The target is a YbjN domain-containing protein from Flavobacteriaceae.

Target sequence: MNNKEIAAELSKLNNIRIVDDNPGYWVILLENFQLHIITDEKANRMRIICPIKDTSDLKKNQLKEAMQAHFHKALDTKYAIYDERIWSVYTHYLKELTAEMFLDAISQVFHGANNFGDSYSSSNLFFSAGDT

Starting antibody Fv, numbered sequentially along each chain: VH: DVQLQESGPSLVKPSQTLSLTCSVTGDSITNSRRSWIRKFPGNRLEYMGYVTKSGGTRYNPSLKSRISITRDTSKNQYYLDLNSVTTEDTATYYCANDDDGYWGQGTLVTVSA VL: DIVLTQSPATLSVTPGNSVSLSCRASQSVLAFLHWYQQKSHESPRLLIKYAALLESGIPSRFRGRGRGTRFRLSINSVETEDFGMYFCQQDLKTLHTFGGGTKLEIK

Every structure and outcome below is a prediction from a structural model, plausible but never measured.

The first mutant combines light-chain L53→T and T94→K. In the starting design, our initial baseline, L53 lies against target R17, V19, V27 and L29, and the T94 backbone hydrogen-bonds to target D83. The predicted interaction loses a great deal of strength against the baseline. The mutant cannot be placed on the target reliably, so there are no new contacts to read. Threonine's hydroxyl may suit that largely hydrophobic patch poorly, but either mutation could be responsible.

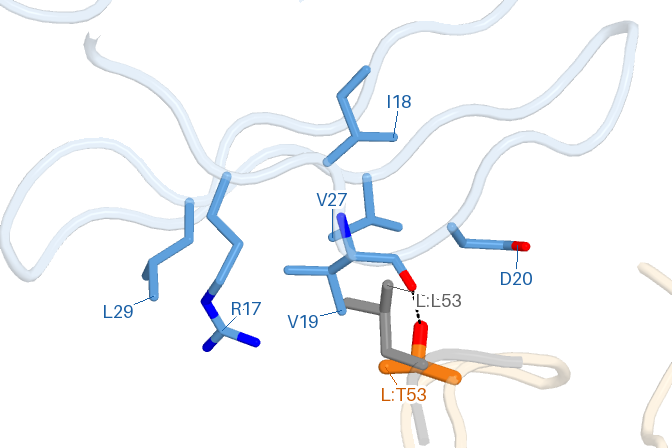
Light-chain L53→T near target R17, V19, V27 and L29, with the old side chain gray, the new one orange and the target's residues blue. Only one of the repeated predictions is pictured each time, with dashes for its possible hydrogen bonds; only those that persist from model to model count as bonds in the text.

Next come light-chain L30→F and A52→P, replacing residues that touch target Y25 and V19, respectively. Next to the baseline, this mutant is predicted to bind far worse, with no dependable arrangement of the complex. Phenylalanine may need more room than leucine, or proline may distort its loop by restricting the backbone.

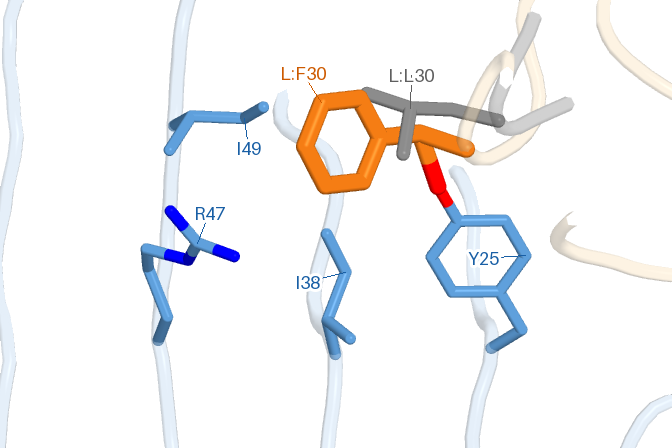
Light-chain L30→F near target Y25, I38, R47 and I49.

Light-chain L54→Y and T94→P alter residues whose backbones hydrogen-bond to target R17 and D83, respectively. The pair probably leaves the antibody binding less tightly, according to the model. Y54 makes no consistent contact, while P94 rests against target D83 and E84. Both hydrogen bonds are gone, which may explain the decline: even a backbone contact can depend on the side chain attached.

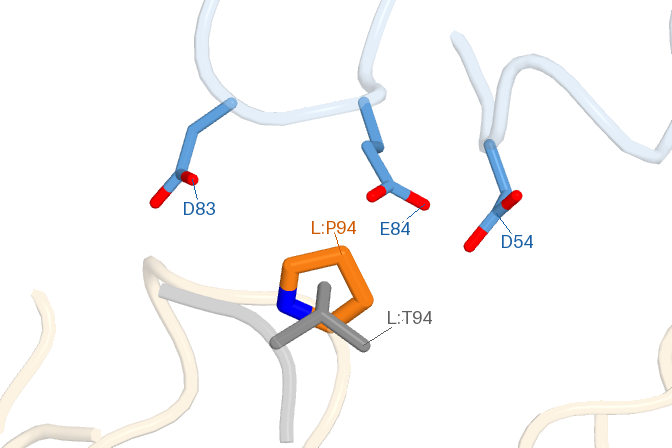
Light-chain T94→P near target D54, D83 and E84.

Heavy-chain T52→D is paired with light-chain F32→Y. T52 touches target D54 and hydrogen-bonds to D57, while F32 sits against target H36, P51 and W87. We'd expect binding to be much weaker than the baseline's. No trustworthy complex emerges, but repulsion between the new aspartate and the two target aspartates is a reasonable suspect.

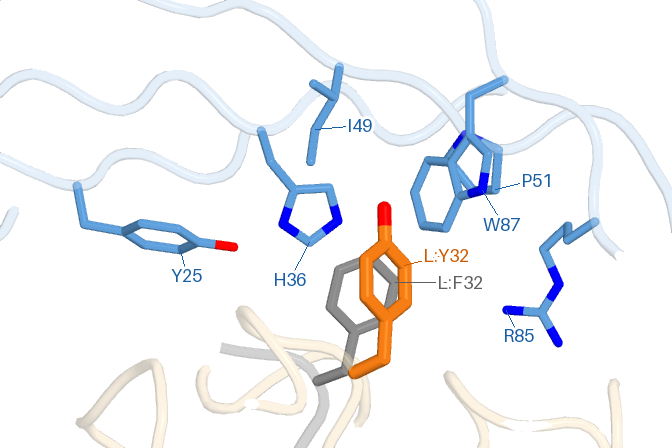
Light-chain F32→Y near target H36, P51 and W87.

Heavy-chain T52→V and light-chain L53→P change the threonine beside target D54 and D57 and the leucine on the patch around target V19. As modelled, these mutations greatly weaken binding and leave the antibody's placement uncertain. Valine has threonine's shape but no hydroxyl to offer target D57, and proline may strain the light-chain loop.

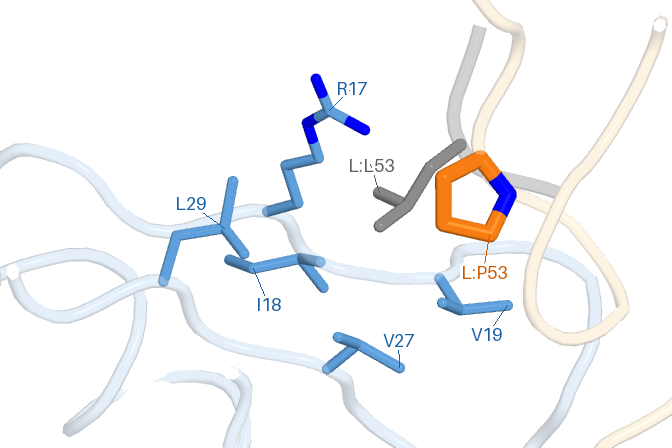
Light-chain L53→P near target R17, V19, V27 and L29.

Heavy-chain T52→D now accompanies light-chain T94→E, at positions that hydrogen-bond to target D57 and D83, respectively. The computed interaction loses much of the baseline's strength, and its geometry is unresolved. Both mutations put negative charge beside acidic target residues, so repulsion is a likely cause.

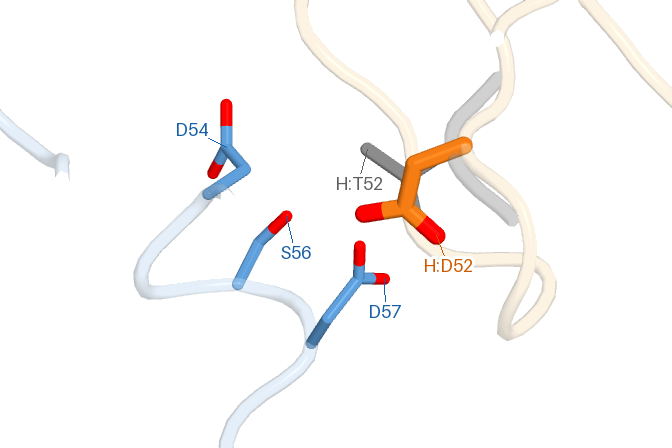
Heavy-chain T52→D, overlaid on the baseline's pose, near target D54, S56 and D57.

Light-chain F32→G and K93→H replace the ring against target H36, P51 and W87 and the lysine against target D83. Predicted binding is far worse than the baseline's, with no clear docking position. Glycine leaves no side chain to cover the target's rings, and histidine, usually neutral, probably complements an aspartate less well than lysine does.

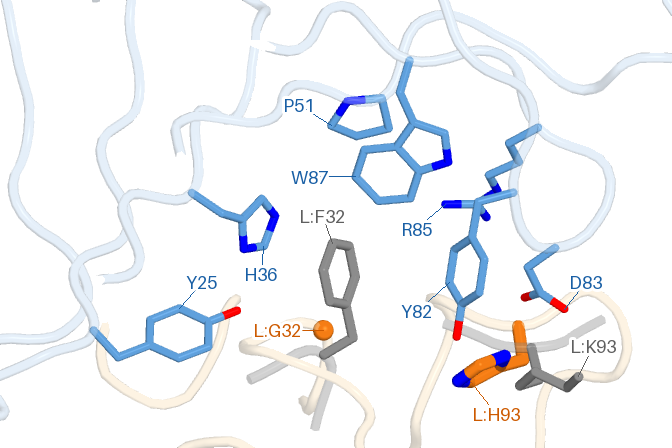
Light-chain F32→G and K93→H near target H36, P51, D83 and W87.

Light-chain F32→L and L92→F exchange side chains around target W87. Both original residues touch it, F32 along with target H36 and P51, and L92 along with target Y82. The swap is predicted to leave the antibody binding much less tightly. No reliable contacts are available, but since overall composition is unchanged, the placement of each hydrophobic shape seems to matter.

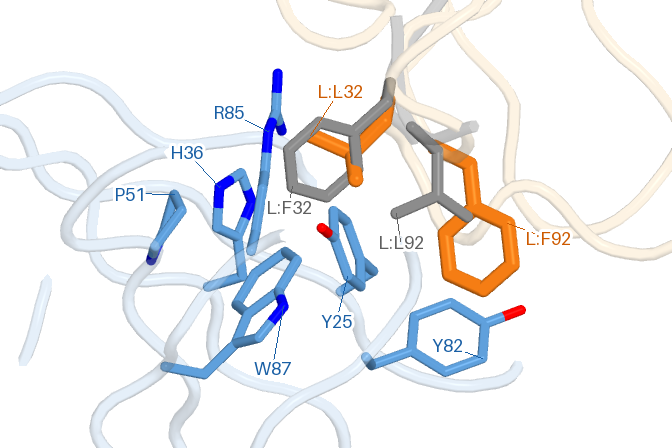
Light-chain F32→L and L92→F near target H36, P51, Y82 and W87.

Heavy-chain R58→T comes with light-chain K93→Y. R58 forms salt bridges with target D54 and E84 and a hydrogen bond with T55, and K93 touches target D83. We'd expect far weaker binding than the baseline's. The model settles on no convincing complex, plausibly because two positive charges have been withdrawn from an acidic surface.

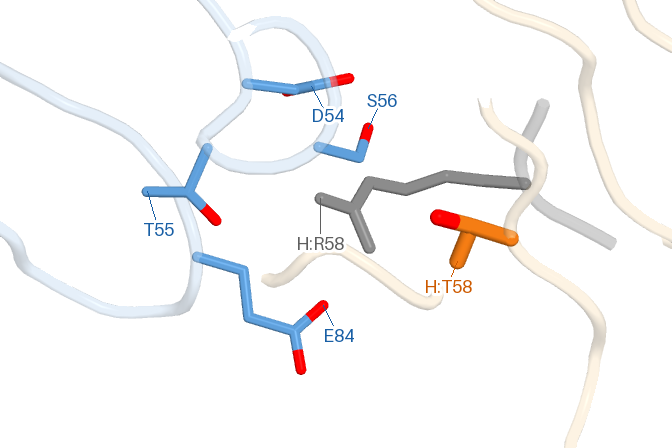
Heavy-chain R58→T near target D54, T55 and E84.

Heavy-chain T52→D, beside target D54 and D57, is then combined with light-chain K93→S, beside target D83. In the prediction, this pair sharply weakens binding and yields no dependable structure. All three mutants carrying T52→D fare similarly, which supports the repulsion argument, although none tests that mutation alone.

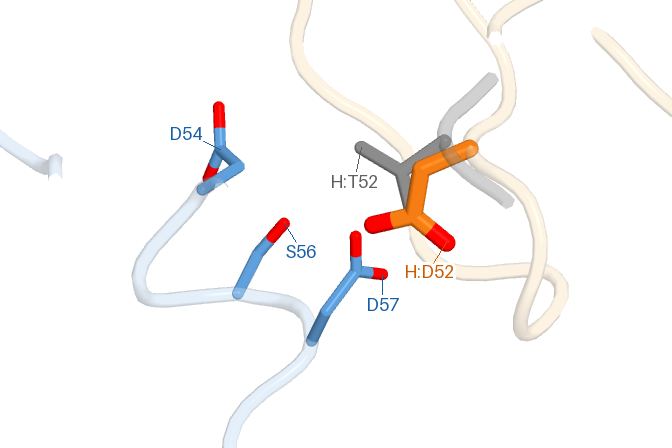
Heavy-chain T52→D, superimposed on the baseline's pose, with target D54, S56 and D57.

Heavy-chain S54→R is paired with light-chain D91→S. S54 touches target D57 and makes a backbone hydrogen bond to it, while the D91 backbone bonds to target R85. The predicted interaction gains a great deal of strength, and this mutant becomes the baseline. R54 lies against target D57 and K59, despite sharing the lysine's charge, and S91 only grazes target R85.

The neighbours rearrange too. Heavy-chain R33 gains a salt bridge to target D54, and heavy-chain R58 trades its bonds to target D54, T55 and E84 for a salt bridge to D83. Both mutations make the antibody more positive, which probably suits this acidic region, though their contributions cannot be separated.

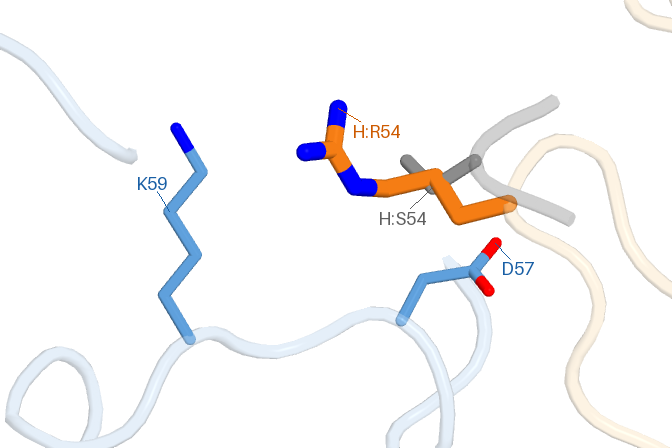
Heavy-chain S54→R near target D57 and K59.

On that baseline come heavy-chain Y50→F and G56→N. Y50 now only brushes target D54, and G56 scarcely reaches target S56 and D57. The mutant is predicted to bind better, and both mutations are carried forward. F50 remains marginal, but N56 rests on target S56 and hydrogen-bonds to its backbone and to target D57. Heavy-chain R58 regains its salt bridge with target E84, and light-chain T94 adds a hydrogen bond to target D83. An amide reaching polar partners that glycine could not is an appealing explanation, though Y50→F may contribute.

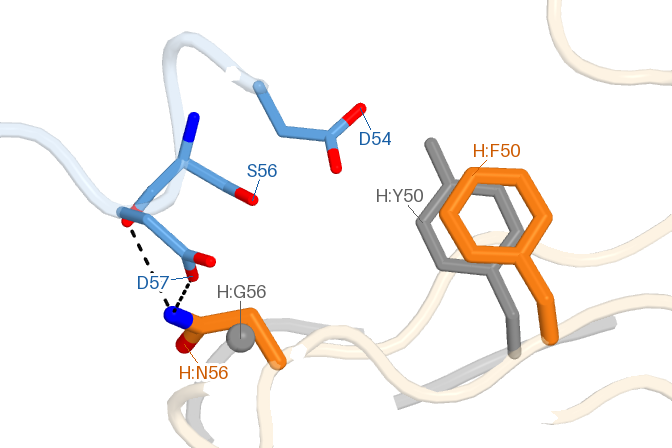
Heavy-chain G56→N and Y50→F near target D54, S56 and D57.

The next mutant carries heavy-chain T52→S and light-chain K93→Q. In the baseline, T52 touches target D54 and D57 and hydrogen-bonds to the latter, while K93 touches target Y82 and D83. The model suggests that the antibody now binds much less tightly. S52 keeps the hydrogen bond but loses the packing, and Q93 retains only target D83, although light-chain A52 picks up target V19. Threonine's methyl group, lysine's charge and reach, or both may matter more than such modest substitutions suggest.

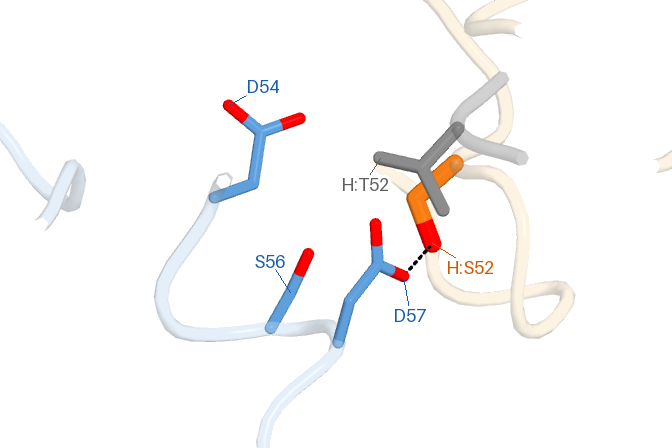
Heavy-chain T52→S near target D54, S56 and D57.

Light-chain F32→Y and L53→P are now tried together. F32 currently contacts target H36, I49 and W87, and L53 contacts target R17 and V19. Expected binding is far weaker than the baseline's. Y32 keeps target H36 and W87 and adds a hydrogen bond to the histidine, but loses I49; P53 keeps only target R17. Light-chain R65 gains a salt bridge to target D21. The new polar bonds may fail to repay the cost of burying a hydroxyl or constraining the loop.

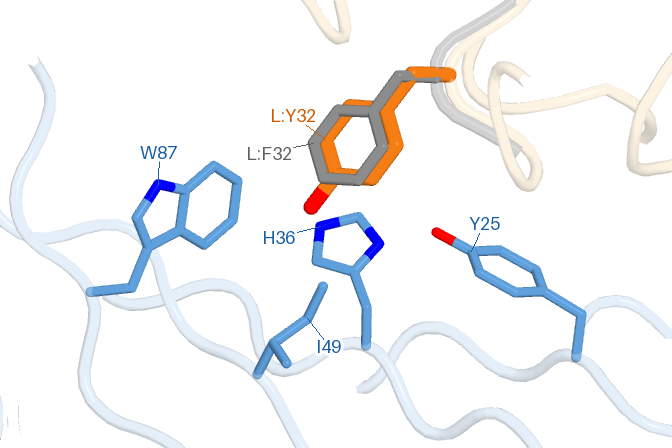
Light-chain F32→Y near target Y25, H36, I49 and W87.

Light-chain F32→M and L53→A revisit those same contacts, around target W87 and V19. As modelled, they leave binding about as it is, and the baseline is retained. M32 still lies against target H36 and W87, while A53 hardly reaches target R17 and V19. Flexible, nonpolar methionine may stand in for the ring, and bulk at position 53 appears dispensable here, unless the two effects offset each other.

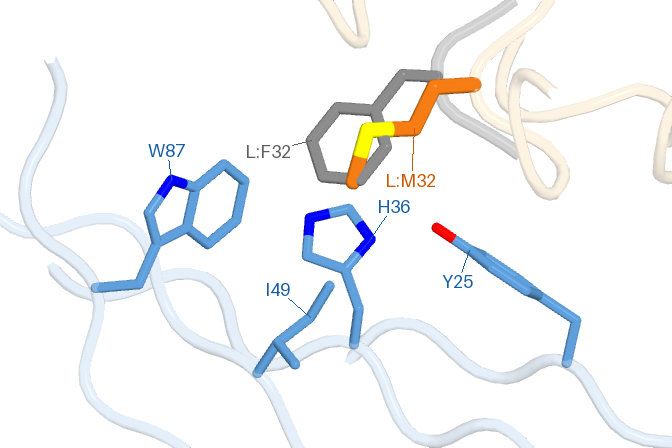
Light-chain F32→M near target Y25, H36, I49 and W87.

Heavy-chain T52→Y and light-chain F32→W enlarge the residue against target D54 and D57 and the one against target H36, I49 and W87. The computed interaction loses much of its strength relative to the baseline. Y52 touches target D54 and S56 and hydrogen-bonds to E84 instead of D57, while W32 exchanges target I49 for P51. Heavy-chain N56 loses its hold on target S56 and D57, suggesting that the tyrosine displaces its neighbour, though tryptophan may carry its own cost.

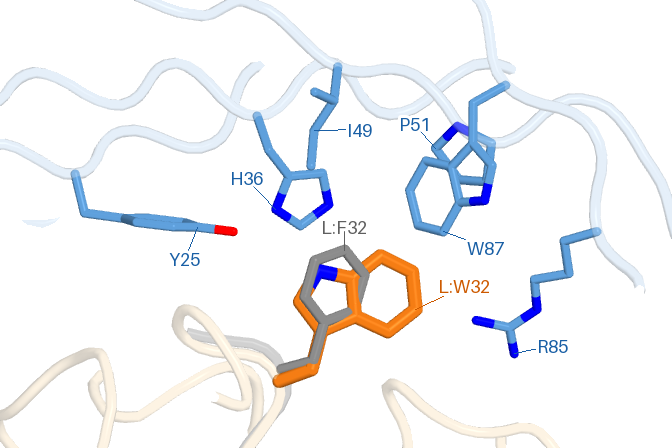
Light-chain F32→W near target H36, I49, P51 and W87.

Light-chain Y50→T is combined with light-chain L53→I. Y50 lies against target V27, Q34 and H36 and hydrogen-bonds to Q34, while L53 touches target R17 and V19. Next to the baseline, this mutant is predicted to bind better, and both mutations are kept. T50 preserves only the hydrogen bond, and I53 contacts target R17 and L29.

Nearby, light-chain L30 gains contact with target Y25, and light-chain A31 gains contact with target V19 and a backbone hydrogen bond to Y25. Light-chain G66 and R67 lose hydrogen bonds to target N22 and T39, respectively. A smaller residue at position 50 may let the adjacent loop settle closer, but isoleucine could also drive the shift.

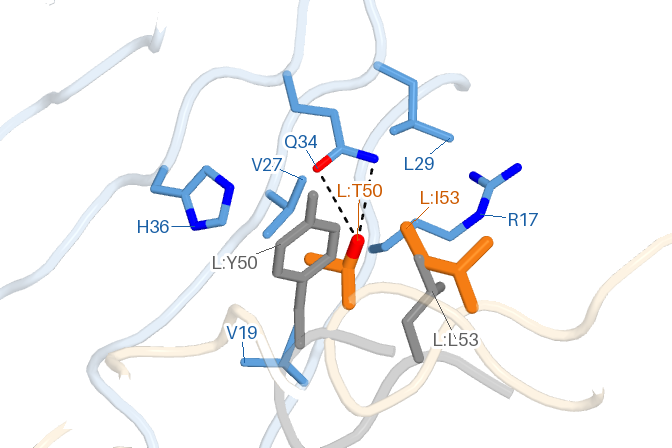
Light-chain Y50→T and L53→I near target R17, V19, V27, L29, Q34 and H36.

The best design overall carries heavy-chain Y50→F, S54→R and G56→N with light-chain Y50→T, L53→I and D91→S. It is predicted to bind far better than the start, and its interface is modelled with confidence.

Final sequences: VH: DVQLQESGPSLVKPSQTLSLTCSVTGDSITNSRRSWIRKFPGNRLEYMGFVTKRGNTRYNPSLKSRISITRDTSKNQYYLDLNSVTTEDTATYYCANDDDGYWGQGTLVTVSA VL: DIVLTQSPATLSVTPGNSVSLSCRASQSVLAFLHWYQQKSHESPRLLIKTAAILESGIPSRFRGRGRGTRFRLSINSVETEDFGMYFCQQSLKTLHTFGGGTKLEIK

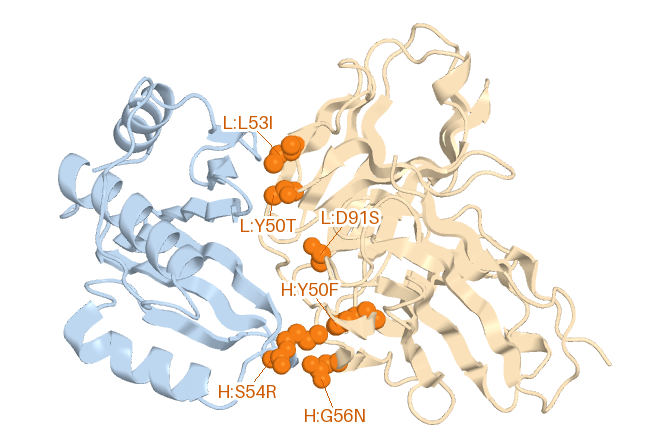
The whole final complex, with the target pale blue, the antibody pale orange and the side chains that differ from the start as orange spheres.

The predictions favor positive charge and hydrogen bonding opposite target D54, D57, D83 and E84. Heavy-chain arginines at 33, 54 and 58, threonine at 52 and asparagine at 56 supply these, alongside light-chain K93 and T94, with neutral serine at light-chain 91. Around target W87, they favor fitted nonpolar side chains: light-chain L92 and F32, with methionine a possible substitute at 32. Light-chain L30 and A31 cover target Y25, while a small hydrogen-bonding residue at light-chain 50 works well together with isoleucine at 53.

The predictions argue against adding acidic residues or removing basic ones near the target's acidic patch, and against replacing heavy-chain T52. In the light chain, they disfavor proline at 52, 53 or 94, and glycine, leucine, tyrosine or tryptophan at 32. Every mutant carries two mutations, so these preferences are inferences, firmest where the same pattern recurs with different partners.